The target is the MRG domain of chromatin modification-related protein EAF3 from Kluyveromyces lactis: SHPKIHIKVPISLRSVLVDDWENVTKDRKLVQLPSERPIEHILSQFYADTSNSTSSVVEQAQLSEFLQGIKLYFNLSLGKLLLYRLERIQYAELLKAHSEKQYTEIYGIIHLLRLVTLLPEMMESSNVDDQTAKILVKQCDILLEWIAINIARKNFPVDPYINTSSQYEGVAL

The starting design is an 83-residue minibinder: MSERERGRSAIRRLFDKFIEGLESGTFLKKKIGGDLLNLLEALKRALKKSKDPKKREKLIKAIEKVENEIMYRLFAGPAFGKD

This is the structural model for those sequences.
Amino acid sequence: SHPKIHIKVPISLRSVLVDDWENVTKDRKLVQLPSERPIEHILSQFYADTSNSTSSVVEQAQLSEFLQGIKLYFNLSLGKLLLYRLERIQYAELLKAHSEKQYTEIYGIIHLLRLVTLLPEMMESSNVDDQTAKILVKQCDILLEWIAINIARKNFPVDPYINTSSQYEGVAL
Amino acid sequence: MSERERGRSAIRRLFDKFIEGLESGTFLKKKIGGDLLNLLEALKRALKKSKDPKKREKLIKAIEKVENEIMYRLFAGPAFGKD
């Protein structure tokens, strides 16, 4: 009975997510990891770019809480929500090889986008108050637009998808 | 608490609720929809009961299609406005 919550996902980012789905589920490819531009670096740059244009201490604090929340939730949710079936062996191997790192130091823009596009429905299922929802929607819209601009300007290295071996596929699927 | 601090607390509390939903599985059930999850469960139960190789093959293919749709709804559907 709650009104639907929407974020503005730029068309270019919608295409990224469809290509991602096709690469992993149809072409049996994986994003090459560790990322050349981890989520930690992306969000730090976003904060630097955005906070200097903000005149309000309250807005800066909200931005900081949003980004800290995104990082915390990404680290907790990656294994449960953000991975296709093919990716589960890669995830387990990274957990062993990089036990000292947070997943936001290993994964990049593709997996971040999977999380951000789920946030509206996460807010709906949490029965969030309208004021808090509007704050997060605004932050999501700003983040997604910033990402789309930086991808278009080639300011991020885009991690390639790599083919999996027949052996990997036999264990993963 | 100042209004500034109360605003940060609201965002933090929302992410805490996201974490609670993650841990309880309630978000996944709401996101996917009970009908699709119920269909998957029914297909799995039917597969366990079936001994006919032709029926089993059809059920395996149906399960795969349902699982692929679940994954699509998780990651790709909202970005496309699949509806």

The site is mostly helical and hydrophobic. Binder helix 2 lays I11, L14, F15, F18, I19 and L22 across the surface around target F66, Y73, M123 and L136. Binder helix 3 meets target E121 and M122, while helix 5 covers target V18, W21 and the L82 to Y84 loop.

All structures and outcomes here come from computation, with no experimental measurement. Each round is compared with the working design, the best so far, and its edits carry forward only where stated.

## Round 1: R8->G, G21->N

Binder R8 touches target A61 and forms a salt bridge with E65; binder G21 has no steady partner. The calculation is indifferent. The new N21 hydrogen-bonds to target S126, so either that offsets the lost bridge or neither matters much.

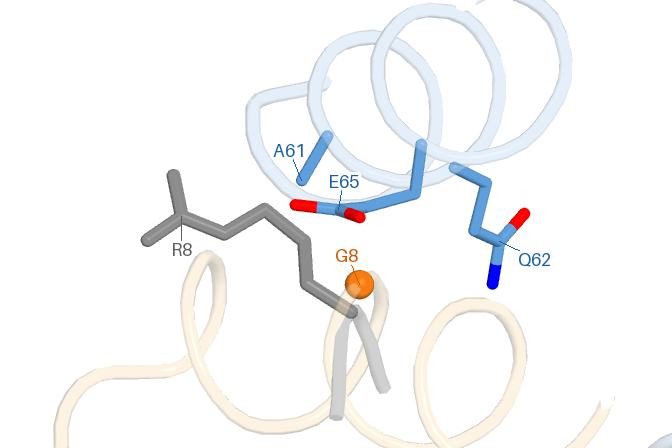
R8->G beside target A61, Q62 and E65, with the old side chain gray, the new orange and the target blue. Throughout, dashed lines are the polar contacts of just the one model drawn; a bond that most other predictions lack is treated as absent in the text.

## Round 2: R8->G, F18->M

Alongside the same R8 edit, this changes binder F18, which sits against target Y73, L119, M122, M123 and L136. Neither version is favored. Methionine keeps all those partners except L136, suggesting that a flexible hydrophobic chain can stand in for the ring.

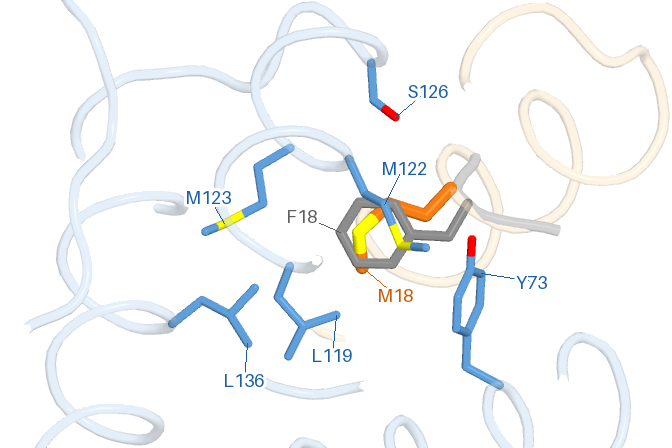
F18->M among target Y73, L119, M122, M123 and L136.

## Round 3: L74->M, A79->E

Binder L74 grazes target L81 and L118, and binder A79 rests on target R14. The result is a computed tie. Methionine meets both leucines more fully and E79 makes a backbone hydrogen bond with target R14, but losses elsewhere may cancel these gains.

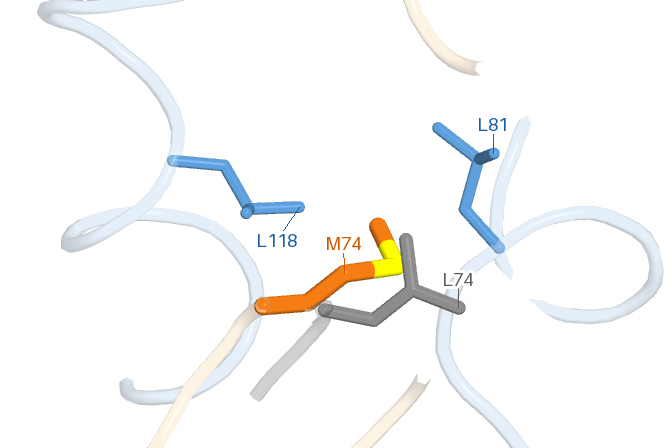
L74->M beside target L81 and L118.

## Round 4: E57->K, I60->K

Neither of these binder helix 5 residues steadily touches the target. The calculation favors the pair, and both join the working design. K60 only brushes target L173 and K57 has no partner, so contacts do not explain the gain. Added positive charge may help.

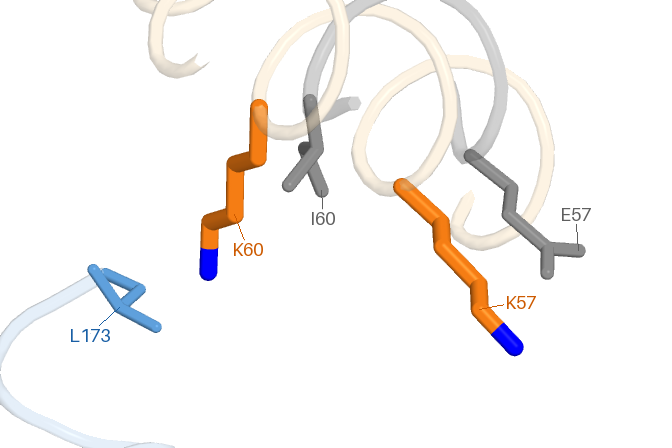
I60->K and E57->K with target L173, the old binder overlaid on the new pose.

## Round 5: E3->Y, R4->W

In binder helix 1, E3 has no steady contact and R4 lies against target V57 and A61. The calculation shows no preference. Both rings reach target V58, and tryptophan keeps the old partners, so extra packing here seems to add little.

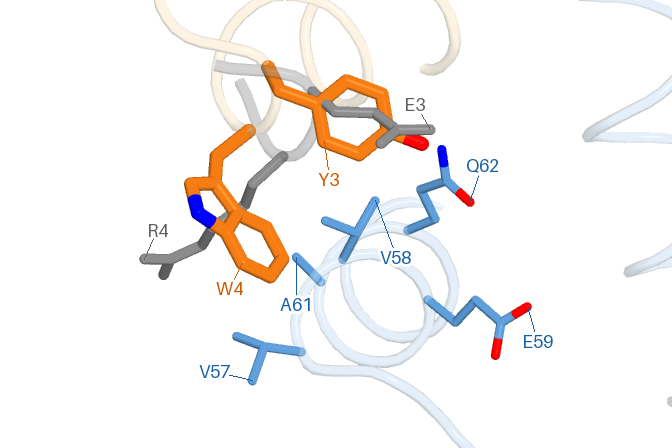
R4->W and E3->Y near target V57, V58 and A61.

## Round 6: R8->W, K17->S

Binder R8 pairs with target E65, and binder K17 leans on target S126. These edits are strongly disfavored, and the binder cannot be placed reliably. Since glycine is tolerated at position 8, tryptophan's bulk is a likelier culprit than the lost charge, though serine may also weaken helix 2.

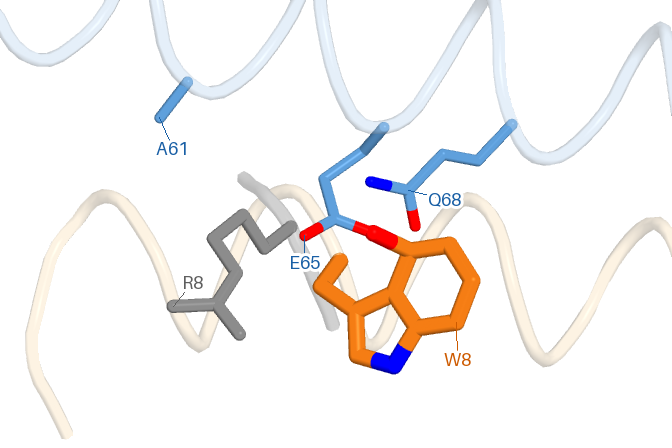
R8->W with target A61, E65 and Q68.

## Round 7: E3->Y, R8->H, F15->N, L22->I

Binder F15 nestles among target F66, G69, I70, Y73 and L136, and binder L22 against target Y73, L76, S77 and K80. Binder E3 is free, while R8 bridges to target E65. The calculation heavily disfavors the set. The pose shifts, leaving N15 on target L72 and I22 on target L81. A polar amide replacing the enclosed ring is a plausible cause, but is not isolated.

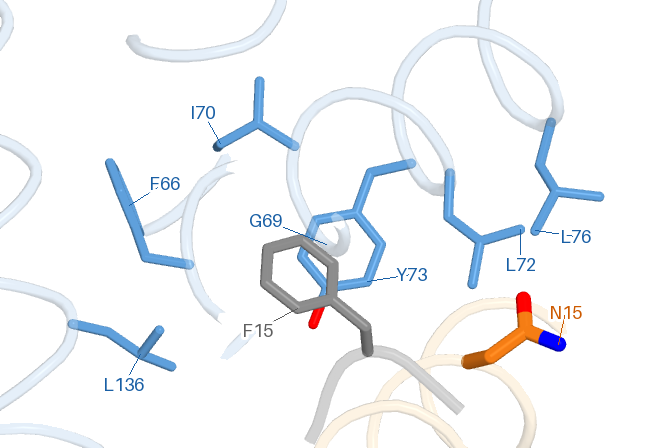
F15->N with target F66, G69, I70, L72 and Y73.

## Round 8: F15->L, F75->W

Binder F15 occupies the patch around target F66, and binder F75 meets target L82, Y84, R114 and L118. This pair is disfavored by a wide margin, with no trustworthy placement. Leucine may underfill one site, or tryptophan overfill the other.

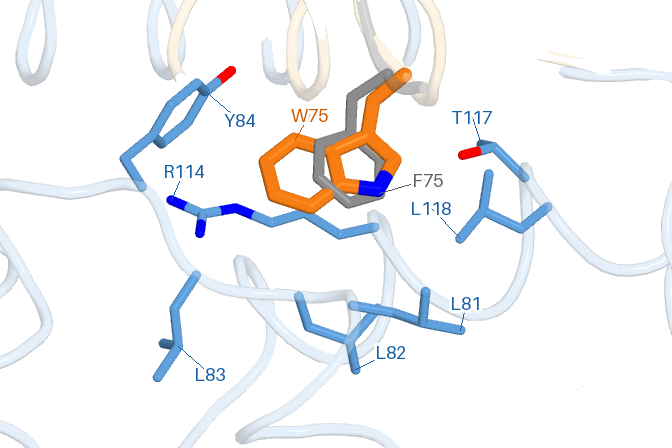
F75->W with target L82, Y84, R114 and L118.

## Round 9: F18->V, F27->N, F75->Y, F80->D

Four binder phenylalanines change: F18 by target Y73 and M123, F27 on target L81, L118, E121 and M122, F75 by target Y84, and F80 on target V18. The calculation strongly disfavors this and finds no convincing arrangement. Losing so much hydrophobic surface probably hurts, though blame cannot be divided.

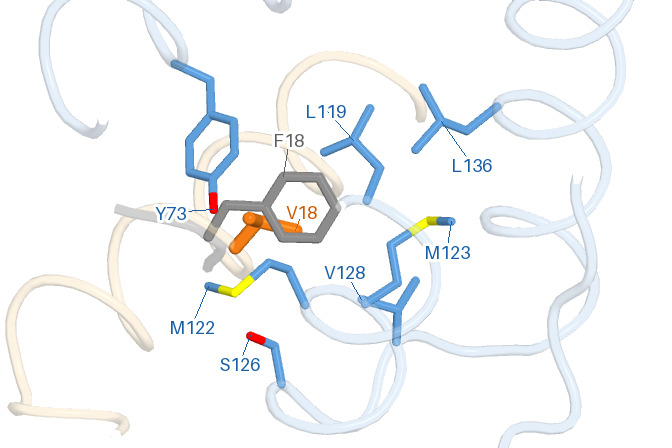
F18->V with target Y73, M122, M123 and L136.

## Round 10: L14->G, L74->R

Binder L14 contacts target M123, V128, T132 and L136; binder L74 contacts target L118. The edits are disfavored. Arginine keeps its neighbor and hydrogen-bonds to the backbone of target L81, while glycine hardly reaches anything. The vacated space, a floppier helix or a charge among leucines could each be responsible.

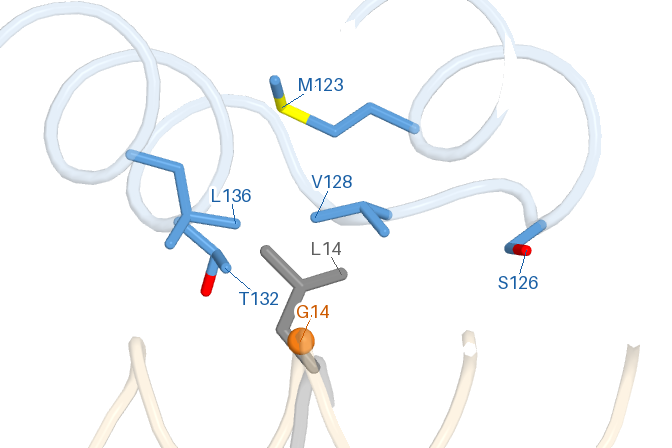
L14->G with target M123, V128, T132 and L136.

## Round 11: E3->K, R8->K, K57->E, K60->I

Binder E3 and K57 lack steady partners, R8 pairs with target E65, and K60 skims target L173. The calculation disfavors the combination. K8 loses the bridge, while I60 settles against target L173. Because losing that bridge is tolerated earlier, undoing round 4 is the likelier explanation.

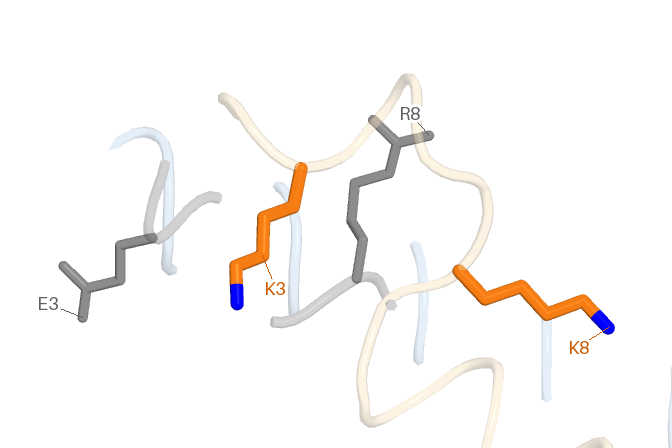
R8->K and E3->K, the old binder overlaid on the new pose, with no target residue close enough to draw.

## Round 12: F80->L, D83->N

Binder F80 rests on target V18, and the binder's terminal D83 has no steady contact. Both edits enter the working design, as the calculation favors the pair. Leucine retains target V18, and asparagine just grazes target K4. The contacts explain little; a better fit or less negative charge may contribute.

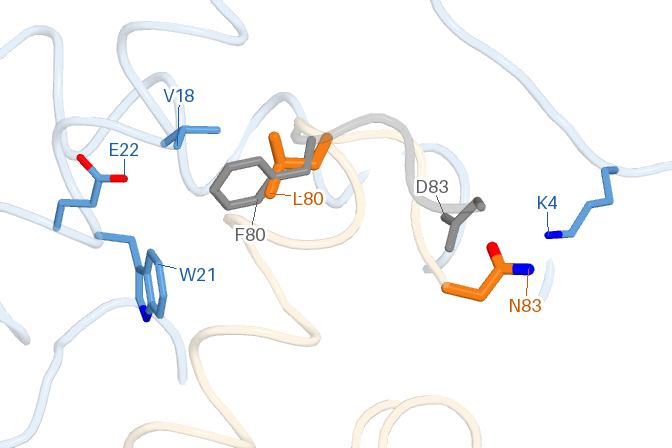
F80->L and D83->N near target K4, V18, W21 and E22.

## Round 13: A10->P, E41->D, M71->A, R73->Q

Binder A10 touches target T132, and binder M71 touches target L83 and Y84; the other two have no steady partners. The set is slightly favored and carries forward. P10 keeps target T132 and A71 keeps only Y84, while binder S9, E64 and N68 gain contacts with target E65, R85 and Y84, respectively. A small resettling may explain the edge, with no single edit identifiable as the cause.

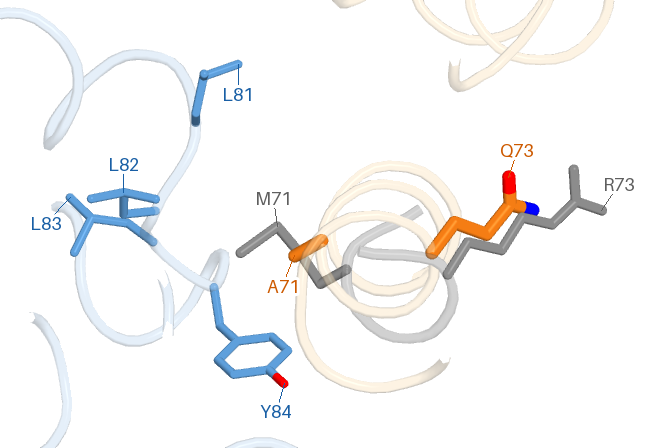
M71->A and R73->Q beside target L81 through Y84.

## Round 14: L22->N, A79->W

Binder L22 lies against target Y73, L76, S77, K80 and L81, and binder A79 against target L17. The calculation rates the designs about equal. Asparagine only skims leucine's partners, whereas tryptophan spreads over target V9, R14, L17 and T117. A gain may be masking a loss.

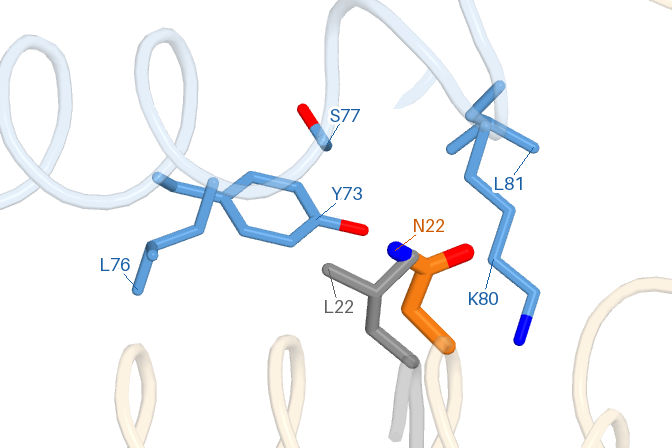
L22->N with target Y73, L76, S77, K80 and L81.

## Round 15: T26->S, K29->E

Both residues sit in binder helix 3 without steady target contact. The change is neither favored nor disfavored. Their replacements also stay clear of the target, which probably explains the tolerance.

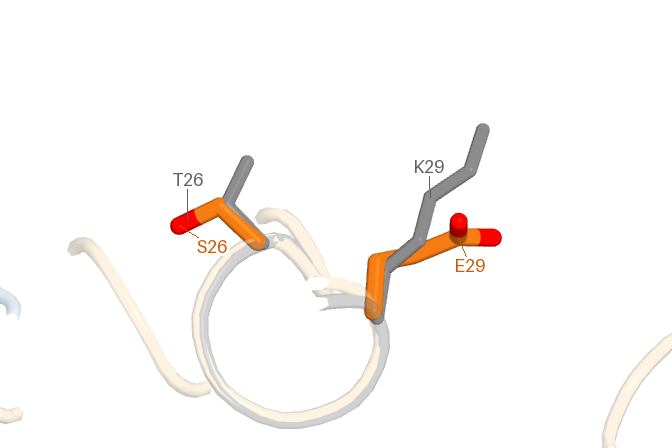
T26->S and K29->E, with no target residue close enough to draw.

## Round 16: L22->V, T26->S

Binder L22 occupies the patch around target Y73 and L76, while binder T26 is off the interface. The calculation disfavors the pair. Valine loses target L76, and round 15 suggests the serine is harmless. Since asparagine is tolerated with less contact, albeit alongside A79->W, valine's beta-branching, which suits helices poorly, may matter too.

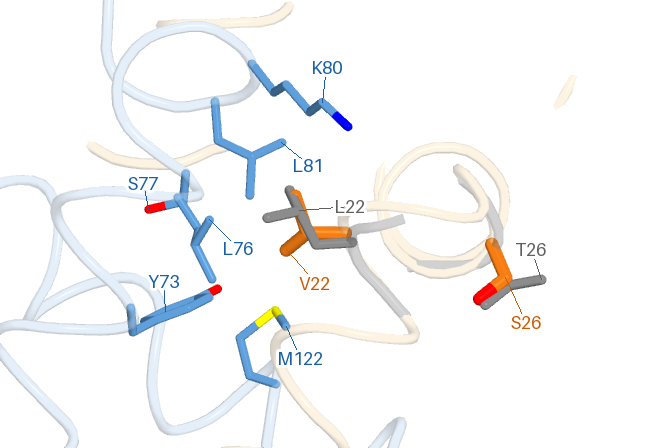
L22->V and T26->S with target Y73, L76, S77, K80 and L81.

## Round 17: E3->K, P10->S, K55->E, Q73->K

Of these binder residues, only P10 has a steady partner, target T132. The computed standing is essentially unchanged. Serine keeps that contact and adds a hydrogen bond, perhaps offset by lost polar contacts with target E65 and R88.

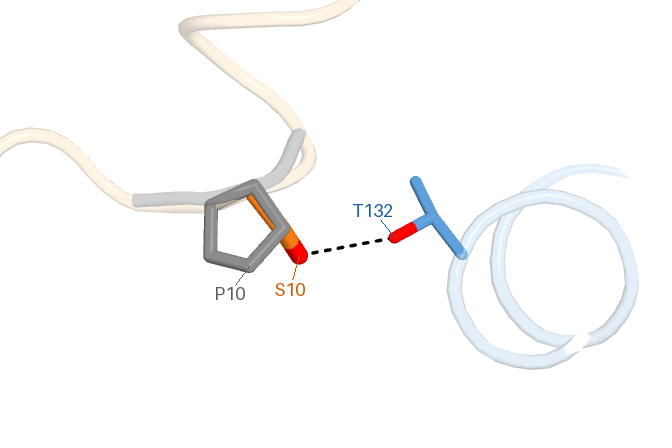
P10->S beside target T132.

## The final design and what the target wants

The best design comes from round 13 and carries A10->P, E41->D, E57->K, I60->K, M71->A, R73->Q, F80->L and D83->N. The calculation strongly favors it over the start and predicts its interface confidently.

Its sequence is: MSERERGRSPIRRLFDKFIEGLESGTFLKKKIGGDLLNLLDALKRALKKSKDPKKRKKLKKAIEKVENEIAYQLFAGPALGKN

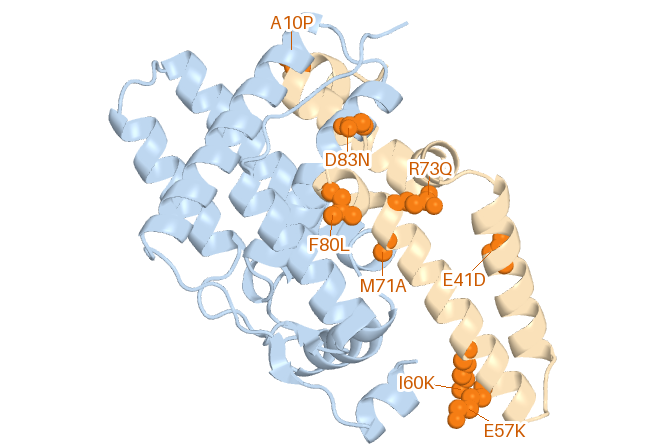
The final complex, with the target pale blue, the binder pale orange and side chains changed from the start as orange spheres.

The predictions favor keeping the hydrophobic face of binder helix 2: aliphatic I11, L14, I19 and L22, aromatic F15, and phenylalanine or methionine at 18. In helix 3, F27 covers target L81, L118 and M122, while binder K31 pairs with target E121. Helix 5 contributes Y72 on target W21, F75 by target Y84 and L80 on target V18, and its acidic E64 and E67 meet target R28, R85 and R88.

The predicted gains leave the central hydrophobic residues intact, and the two clearer ones make the binder's periphery more positive. Extra hydrogen bonds or aromatic contacts at the rim bring no evident benefit. The calculation disfavors designs that shrink binder L14, F15 or F27, put beta-branched residues at 18 or 22, enlarge F75, or place tryptophan at 8 or aspartate at 80. Those edits all come in combinations, so each individual warning is an inference.